The starting design was a 78-residue helical minibinder, modelled against a pyridoxamine 5'-phosphate oxidase N-terminal domain-containing protein from Actinomycetes. Every structure and binding outcome here was computed, and none came from a measurement.

Target sequence: MTAVIPDSAFGARVRGRLARERVIWLTTVGADGTPQPNPVWFLWEGGDSLLIYNRANARRLAHLRRGPQVSLHFDTDGAGGDVVVFKGEARILEGHLLAGGVPGYIGKYRDQIAGWGVEKFEQDYPIAMRVRLISLRGF

Starting binder sequence: MSELEQRFEKVKAAFEKGKLTEDQAQQELSEIVKAAGENPKDPANRKALRAILEFARKVPGDLISDMIMIRVMEILAQ

A model of the two together, with the target as the first chain:
């Protein structure tokens, strides 16, 4: 099976961004066919897997009932460079641990959550989603 | 109440009374968050931002989008 992120200089930069960047754009498709991009926090679980926590009332959860296909991308450098775009498939995880039970996630967002508290963050973002990365393009 | 808290309360009231669309309310809240971010350690600005977070817990749908929520939490981390 071919790895989504290539063993190249580009692939190394992409892995670095997945490990370090706090925000990625997740695009889902609404019931009327309109793409709906939203910035989200995420944990790269290695390989082709991202973990995202969602508000229980996020409209994108209903979008995924129609189909799992999503797009994800990082910000560019503002001049069309440093492009990273994924196709992915998103799945809502039933029975998955809340964010506080995932040390990698809490470790990544410790500073951002500290003033609010892990318990309040879990109350606000209780719904786990996993995105499987399908393909990558950019430079 | 600070000026930013007063702006938030006006936006909240107007939205709850149906005087603002979701897009209008999101834009107004975004402007409050941007203003608070210009002085992120000012206690009054931080209080306004926490009020926005608490409002987000109470509203249906995603009026307070991830764009606003994430930005507020990033500012409060500073």

The binder rested on the target mainly through its third and fourth helices. Along helix 4, M67, I70 and M73 lay against target P39, V40, W41 and Y125, while D62, D66 and E74 formed salt bridges with target R59, R60 and R22, respectively. From helix 3, L53 and E54 leaned on target W116, and R57 paired with target D124.

The first variant changed binder E to F at position 54, P to H at position 60 and E to Y at position 74. E54 had touched target W116 and paired with K120, loop residue P60 had grazed target N57, and E74 had bonded to target R22 and Q112. The predicted effect was strongly negative. No reliable bound arrangement emerged, so the damage could not be assigned to any one mutation.

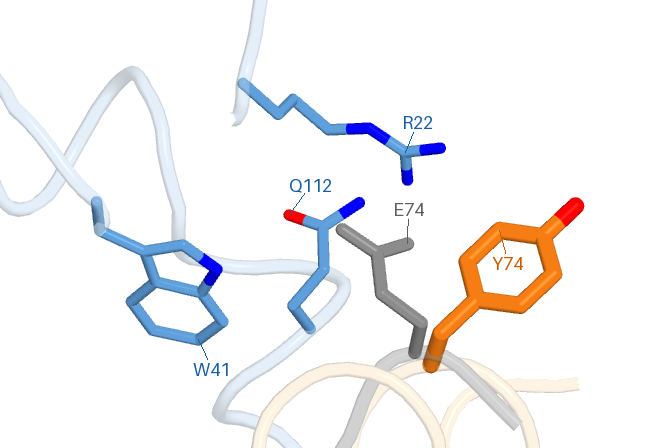
E to Y at position 74 near target R22, W41 and Q112, with the old side chain gray, the new one orange and target residues blue. These views use one predicted model apiece and draw its polar contacts as dashes; the text goes by what most predictions agree on, which may be fewer bonds.

Next came E to Q at position 38, S to D at position 65 and M to E at position 67. Binder E38, in helix 2, had no lasting contact; in helix 4, S65 had brushed target N38 and M67 had rested on target P39. This variant came out far behind in the prediction and could not be placed with confidence. Putting a charge against a nonpolar proline ring may have contributed, though that mutation was not isolated.

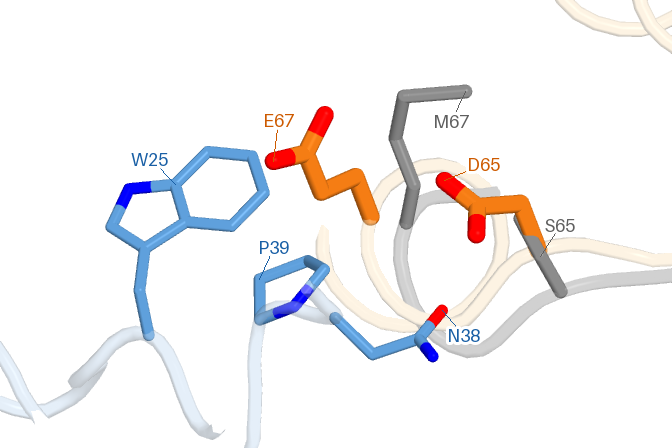
M to E at position 67 and S to D at position 65, overlaid on the earlier pose, with target W25, N38 and P39.

A single mutation, E to F at position 74, replaced the glutamate that bridged to target R22 and hydrogen-bonded to Q112. It was inferior by the score. The ring lay against target R22, V23 and Q112, but this packing apparently did not make up for the lost polar bonds.

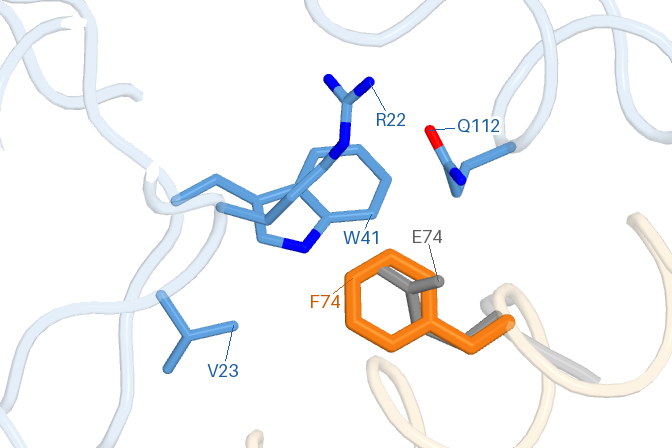
E to F at position 74, with target R22, V23, W41 and Q112.

L to D at position 63 altered a residue early in helix 4 that had made no consistent contact with the target. The variant came out ahead in the prediction and became the working design. The aspartate hydrogen-bonded to target Q36 and the backbone of R59, and sat against N38. A short polar side chain probably suited these partners because it could accept hydrogen bonds that leucine could not.

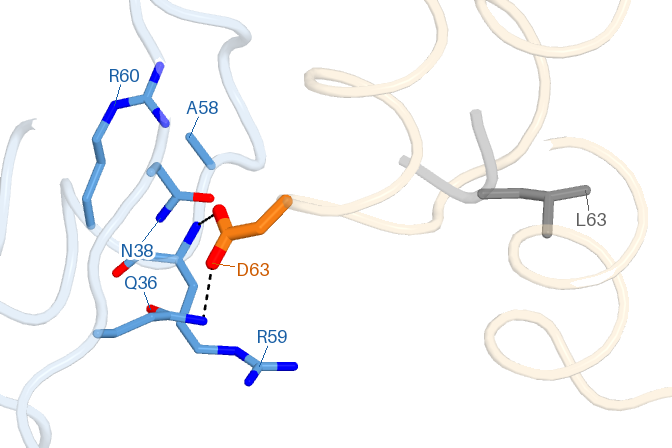
L to D at position 63, with the old binder overlaid on the new pose, near target Q36, N38 and R59.

D to E at position 62 lengthened the neighbouring acid, which had touched target A58 and formed a salt bridge with R59. The predicted effect was about neutral, and the working design kept D62. Glutamate retained the packing and exchanged the salt bridge for a hydrogen bond to the backbone of target R59, seemingly an even trade.

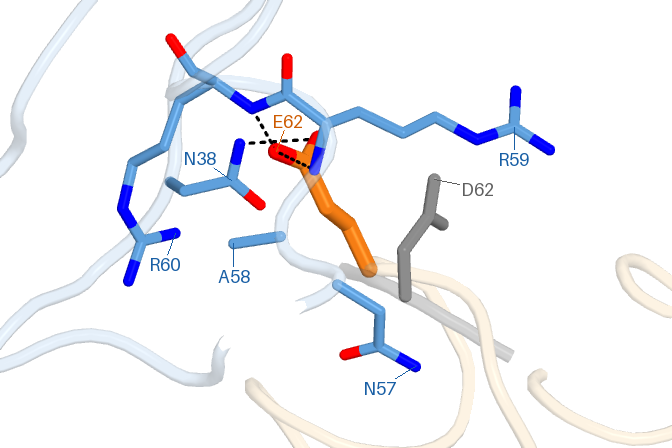
D to E at position 62, with target A58, R59 and R60.

Another variant combined G to S at position 61, S to A at position 65 and I to V at position 70. Loop residue G61 had made a backbone hydrogen bond to target N57, S65 had hydrogen-bonded to target R55, and I70 had touched target W41. The combination was superior by the score, and all three mutations entered the working design. S61 made only glancing contact, A65 rested on target R55, and V70 met target P39 and W41. Binder V59 and P60 gained backbone bonds to the target, and D62 now paired with target R55 and R60 instead of R59. The loop and helix may have settled into a better fit, but no single mutation could be credited.

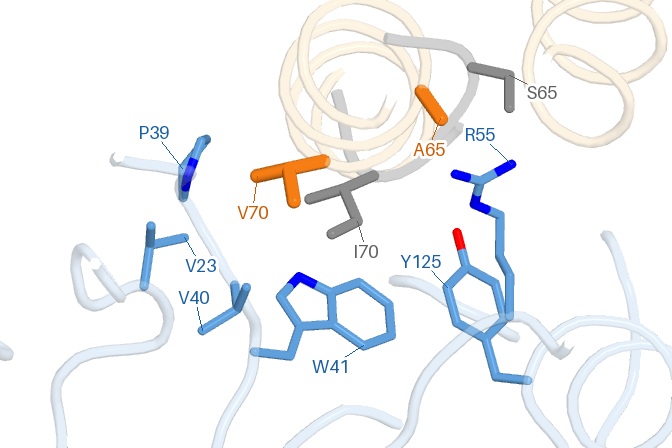
I to V at position 70 and S to A at position 65, with target P39, W41 and R55.

D to L at position 66 replaced a helix 4 aspartate that sat against target N38 and bridged to R60. The variant fell far behind in the prediction, with no dependable pose. Leucine is close to aspartate in shape but has no charge, which suggested that the pairing with target R60 mattered.

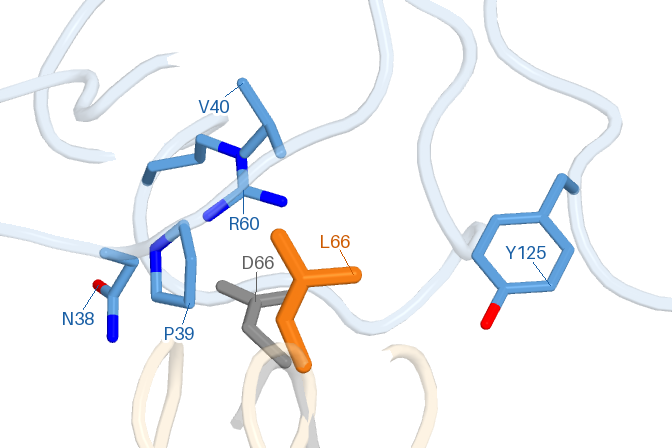
D to L at position 66, overlaid on the earlier pose, with target N38, P39 and R60.

The same exchange was made one turn earlier, as D to L at position 62. Besides its salt bridges to target R55 and R60, D62 had hydrogen-bonded to target Q36, N38 and the backbone of R59 and R60. The predicted effect was large and negative. Leucine kept only the packing against target A58 and R59. Since glutamate had been tolerated in an earlier background, the carboxylate seemed more important than its exact reach.

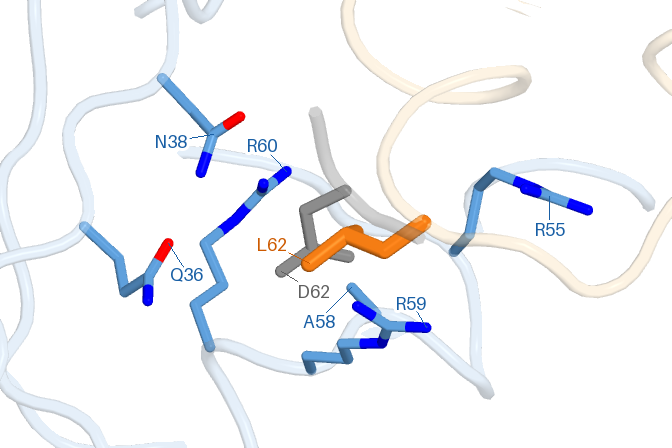
D to L at position 62, with target Q36, R55, A58, R59 and R60.

A to G at position 65 removed the methyl group that lay against target R55. By the score, this variant was far inferior. Glycine only skimmed target R55 and Y125, and binder D62 lost touch with target Q36. The likely costs were reduced packing and a more flexible helix, since glycine supports helices poorly.

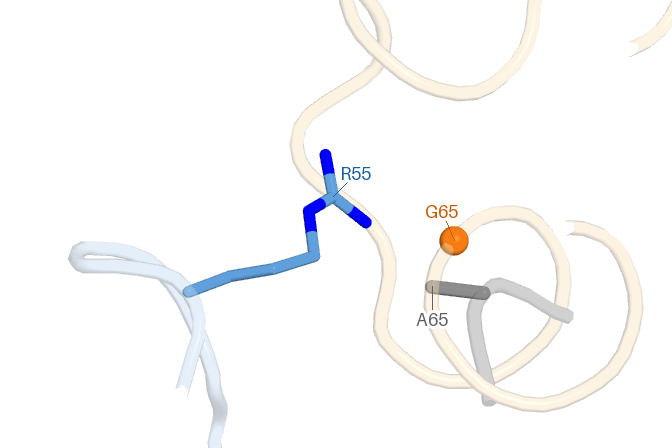
A to G at position 65, beside target R55.

S to W at position 61, D to I at position 66 and M to W at position 67 were then made together. S61 had lightly touched target R55 and R59, D66 had contacted target N38 and R60, and M67 had covered target P39. The result trailed far behind in the prediction, and its placement was uncertain. Losing the acid at 66 might have been enough, although two bulky tryptophans could also have crowded the interface.

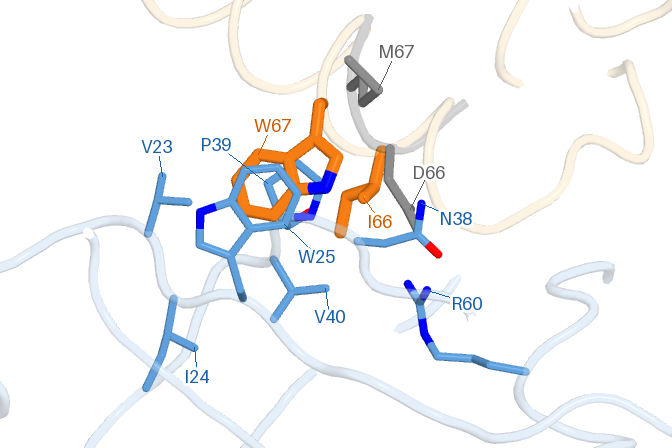
D to I at position 66 and M to W at position 67, overlaid on the earlier pose, with target W25, N38, P39 and R60.

D to F at position 66 put an aromatic ring where the aspartate had touched target N38 and paired with R60. The predicted effect was sharply negative. Phenylalanine reached target P39, V40, W41 and Y125, but the salt bridge was gone and the binder loop's backbone bonds shifted. Even broad nonpolar contact apparently could not replace the charge here.

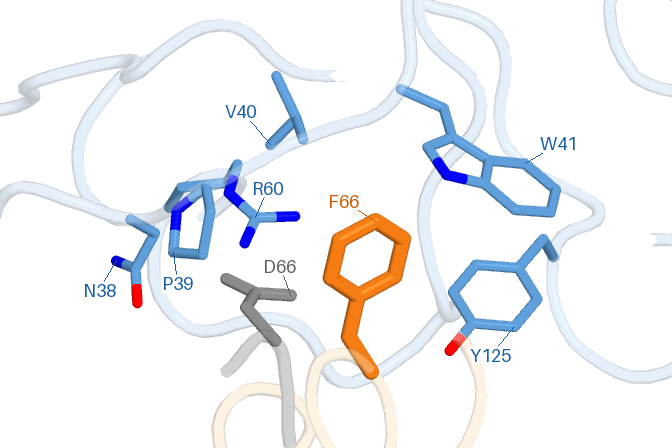
D to F at position 66, with target P39, V40, W41, R60 and Y125.

The next variant carried P to K at position 60, R to W at position 71 and E to F at position 74. P60 had made a backbone bond to target R59, R71 in helix 4 had no regular partner, and E74 had held target R22 and Q112. It proved much inferior by the score. K60 only grazed target N57, W71 stayed unengaged, and F74 lay against target R22, V23, W41 and Q112. Lost polar bonds at 74 and around the loop were plausible causes, but their shares could not be separated.

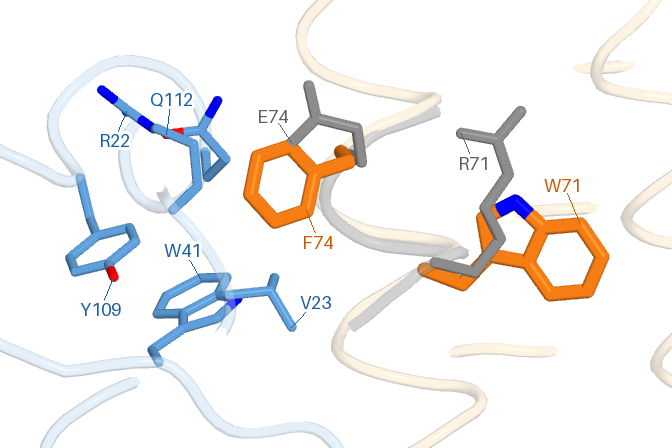
E to F at position 74 and R to W at position 71, with target R22, V23, W41 and Q112.

E to D at position 54 was combined with V to Y at position 70 and M to S at position 73. E54 had contacted target W116 and K120, V70 target P39 and W41, and M73 target W41, Q112 and W116. This set came out behind in the prediction. D54 lost steady contact, Y70 met target V40, W41 and Y125, and S73 no longer reached target W41. Several backbone bonds around the binder loop also vanished, so the redistributed bulk may have shifted helix 4.

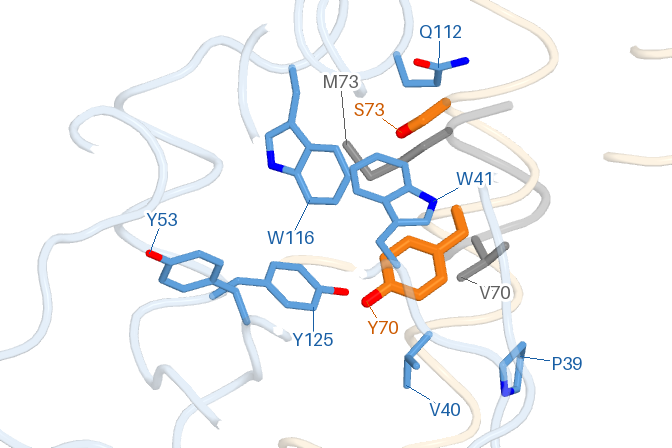
V to Y at position 70 and M to S at position 73, with target V40, W41, Q112, W116 and Y125.

E to F at position 54 was then made alone, replacing the helix 3 glutamate that leaned on target W116 and bridged to K120. The predicted effect was positive, and F54 joined the working design. The contacts did not explain the gain: phenylalanine found no stable partner on the target, and some bonds elsewhere were lost. The result did show that a useful mutation could be hidden in a poor combination, as in the first variant.

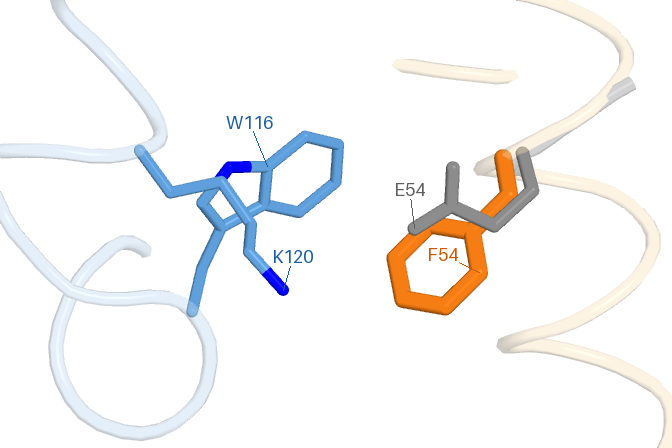
E to F at position 54, with target W116 and K120.

M to F at position 73 changed the helix 4 residue lying among target W41, Q112 and W116. The variant was inferior by the score. Phenylalanine touched the same residues, but binder V70 lost target V40 and binder E74 lost its hydrogen bond to target Q112. A rigid ring probably fitted this space less easily than flexible methionine.

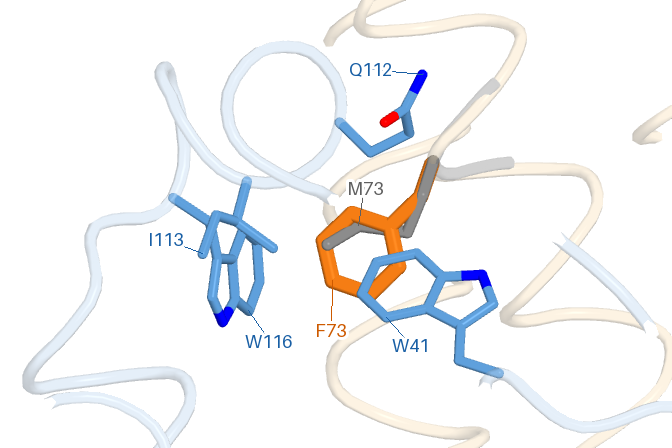
M to F at position 73, with target W41, Q112, I113 and W116.

E to F at position 74 recurred in the updated working design, where E74 still bonded to target R22 and Q112. It came out far behind in the prediction. The ring contacted target R22, W41 and Q112 without the polar bonds, and binder K58 and V70 also lost contacts. As before, the site appeared to prefer a carboxylate.

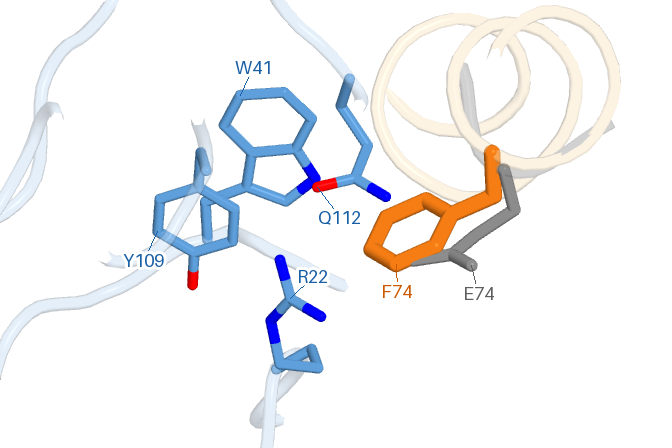
E to F at position 74, with target R22, W41, Y109 and Q112.

The best design overall carried E to F at position 54, G to S at position 61, L to D at position 63, S to A at position 65 and I to V at position 70. It was far superior to the start by the score, and its interface was predicted with confidence.

Final binder sequence: MSELEQRFEKVKAAFEKGKLTEDQAQQELSEIVKAAGENPKDPANRKALRAILFFARKVPSDDIADMIMVRVMEILAQ

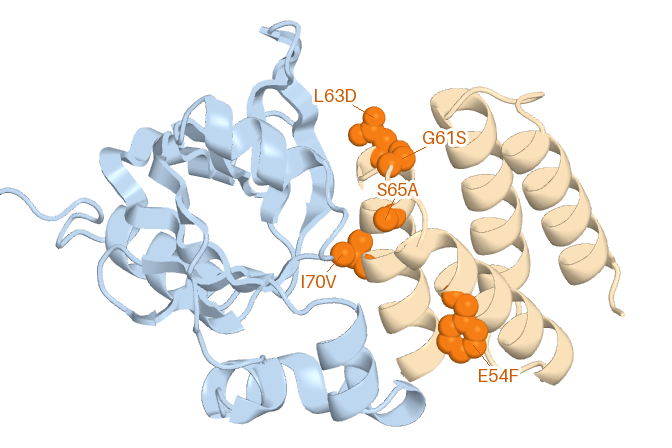
The whole final complex, with the target pale blue, the binder pale orange and side chains that differ from the start as orange spheres.

Against this target, the predictions favored a helix with acids at both ends of a nonpolar face. At one end, binder D62 paired with target R55 and R60, D66 paired with target R60, and D63 met target Q36 and N38. At the other, binder E74 held target R22 and Q112. Between them, small or flexible nonpolar side chains fared best: A65 against target R55, M67 on target W25 and P39, V70 on target V23, P39 and V40, and M69 and M73 around target W41. Helix 3 added L53 and R57 against target W116 and D124, while position 54 did better as phenylalanine than as glutamate, for unclear reasons. The predictions disfavored glycine at 65, phenylalanine at 73 and, most consistently, hydrophobic replacements for the acids at 62, 66 and 74, even when those replacements added packing.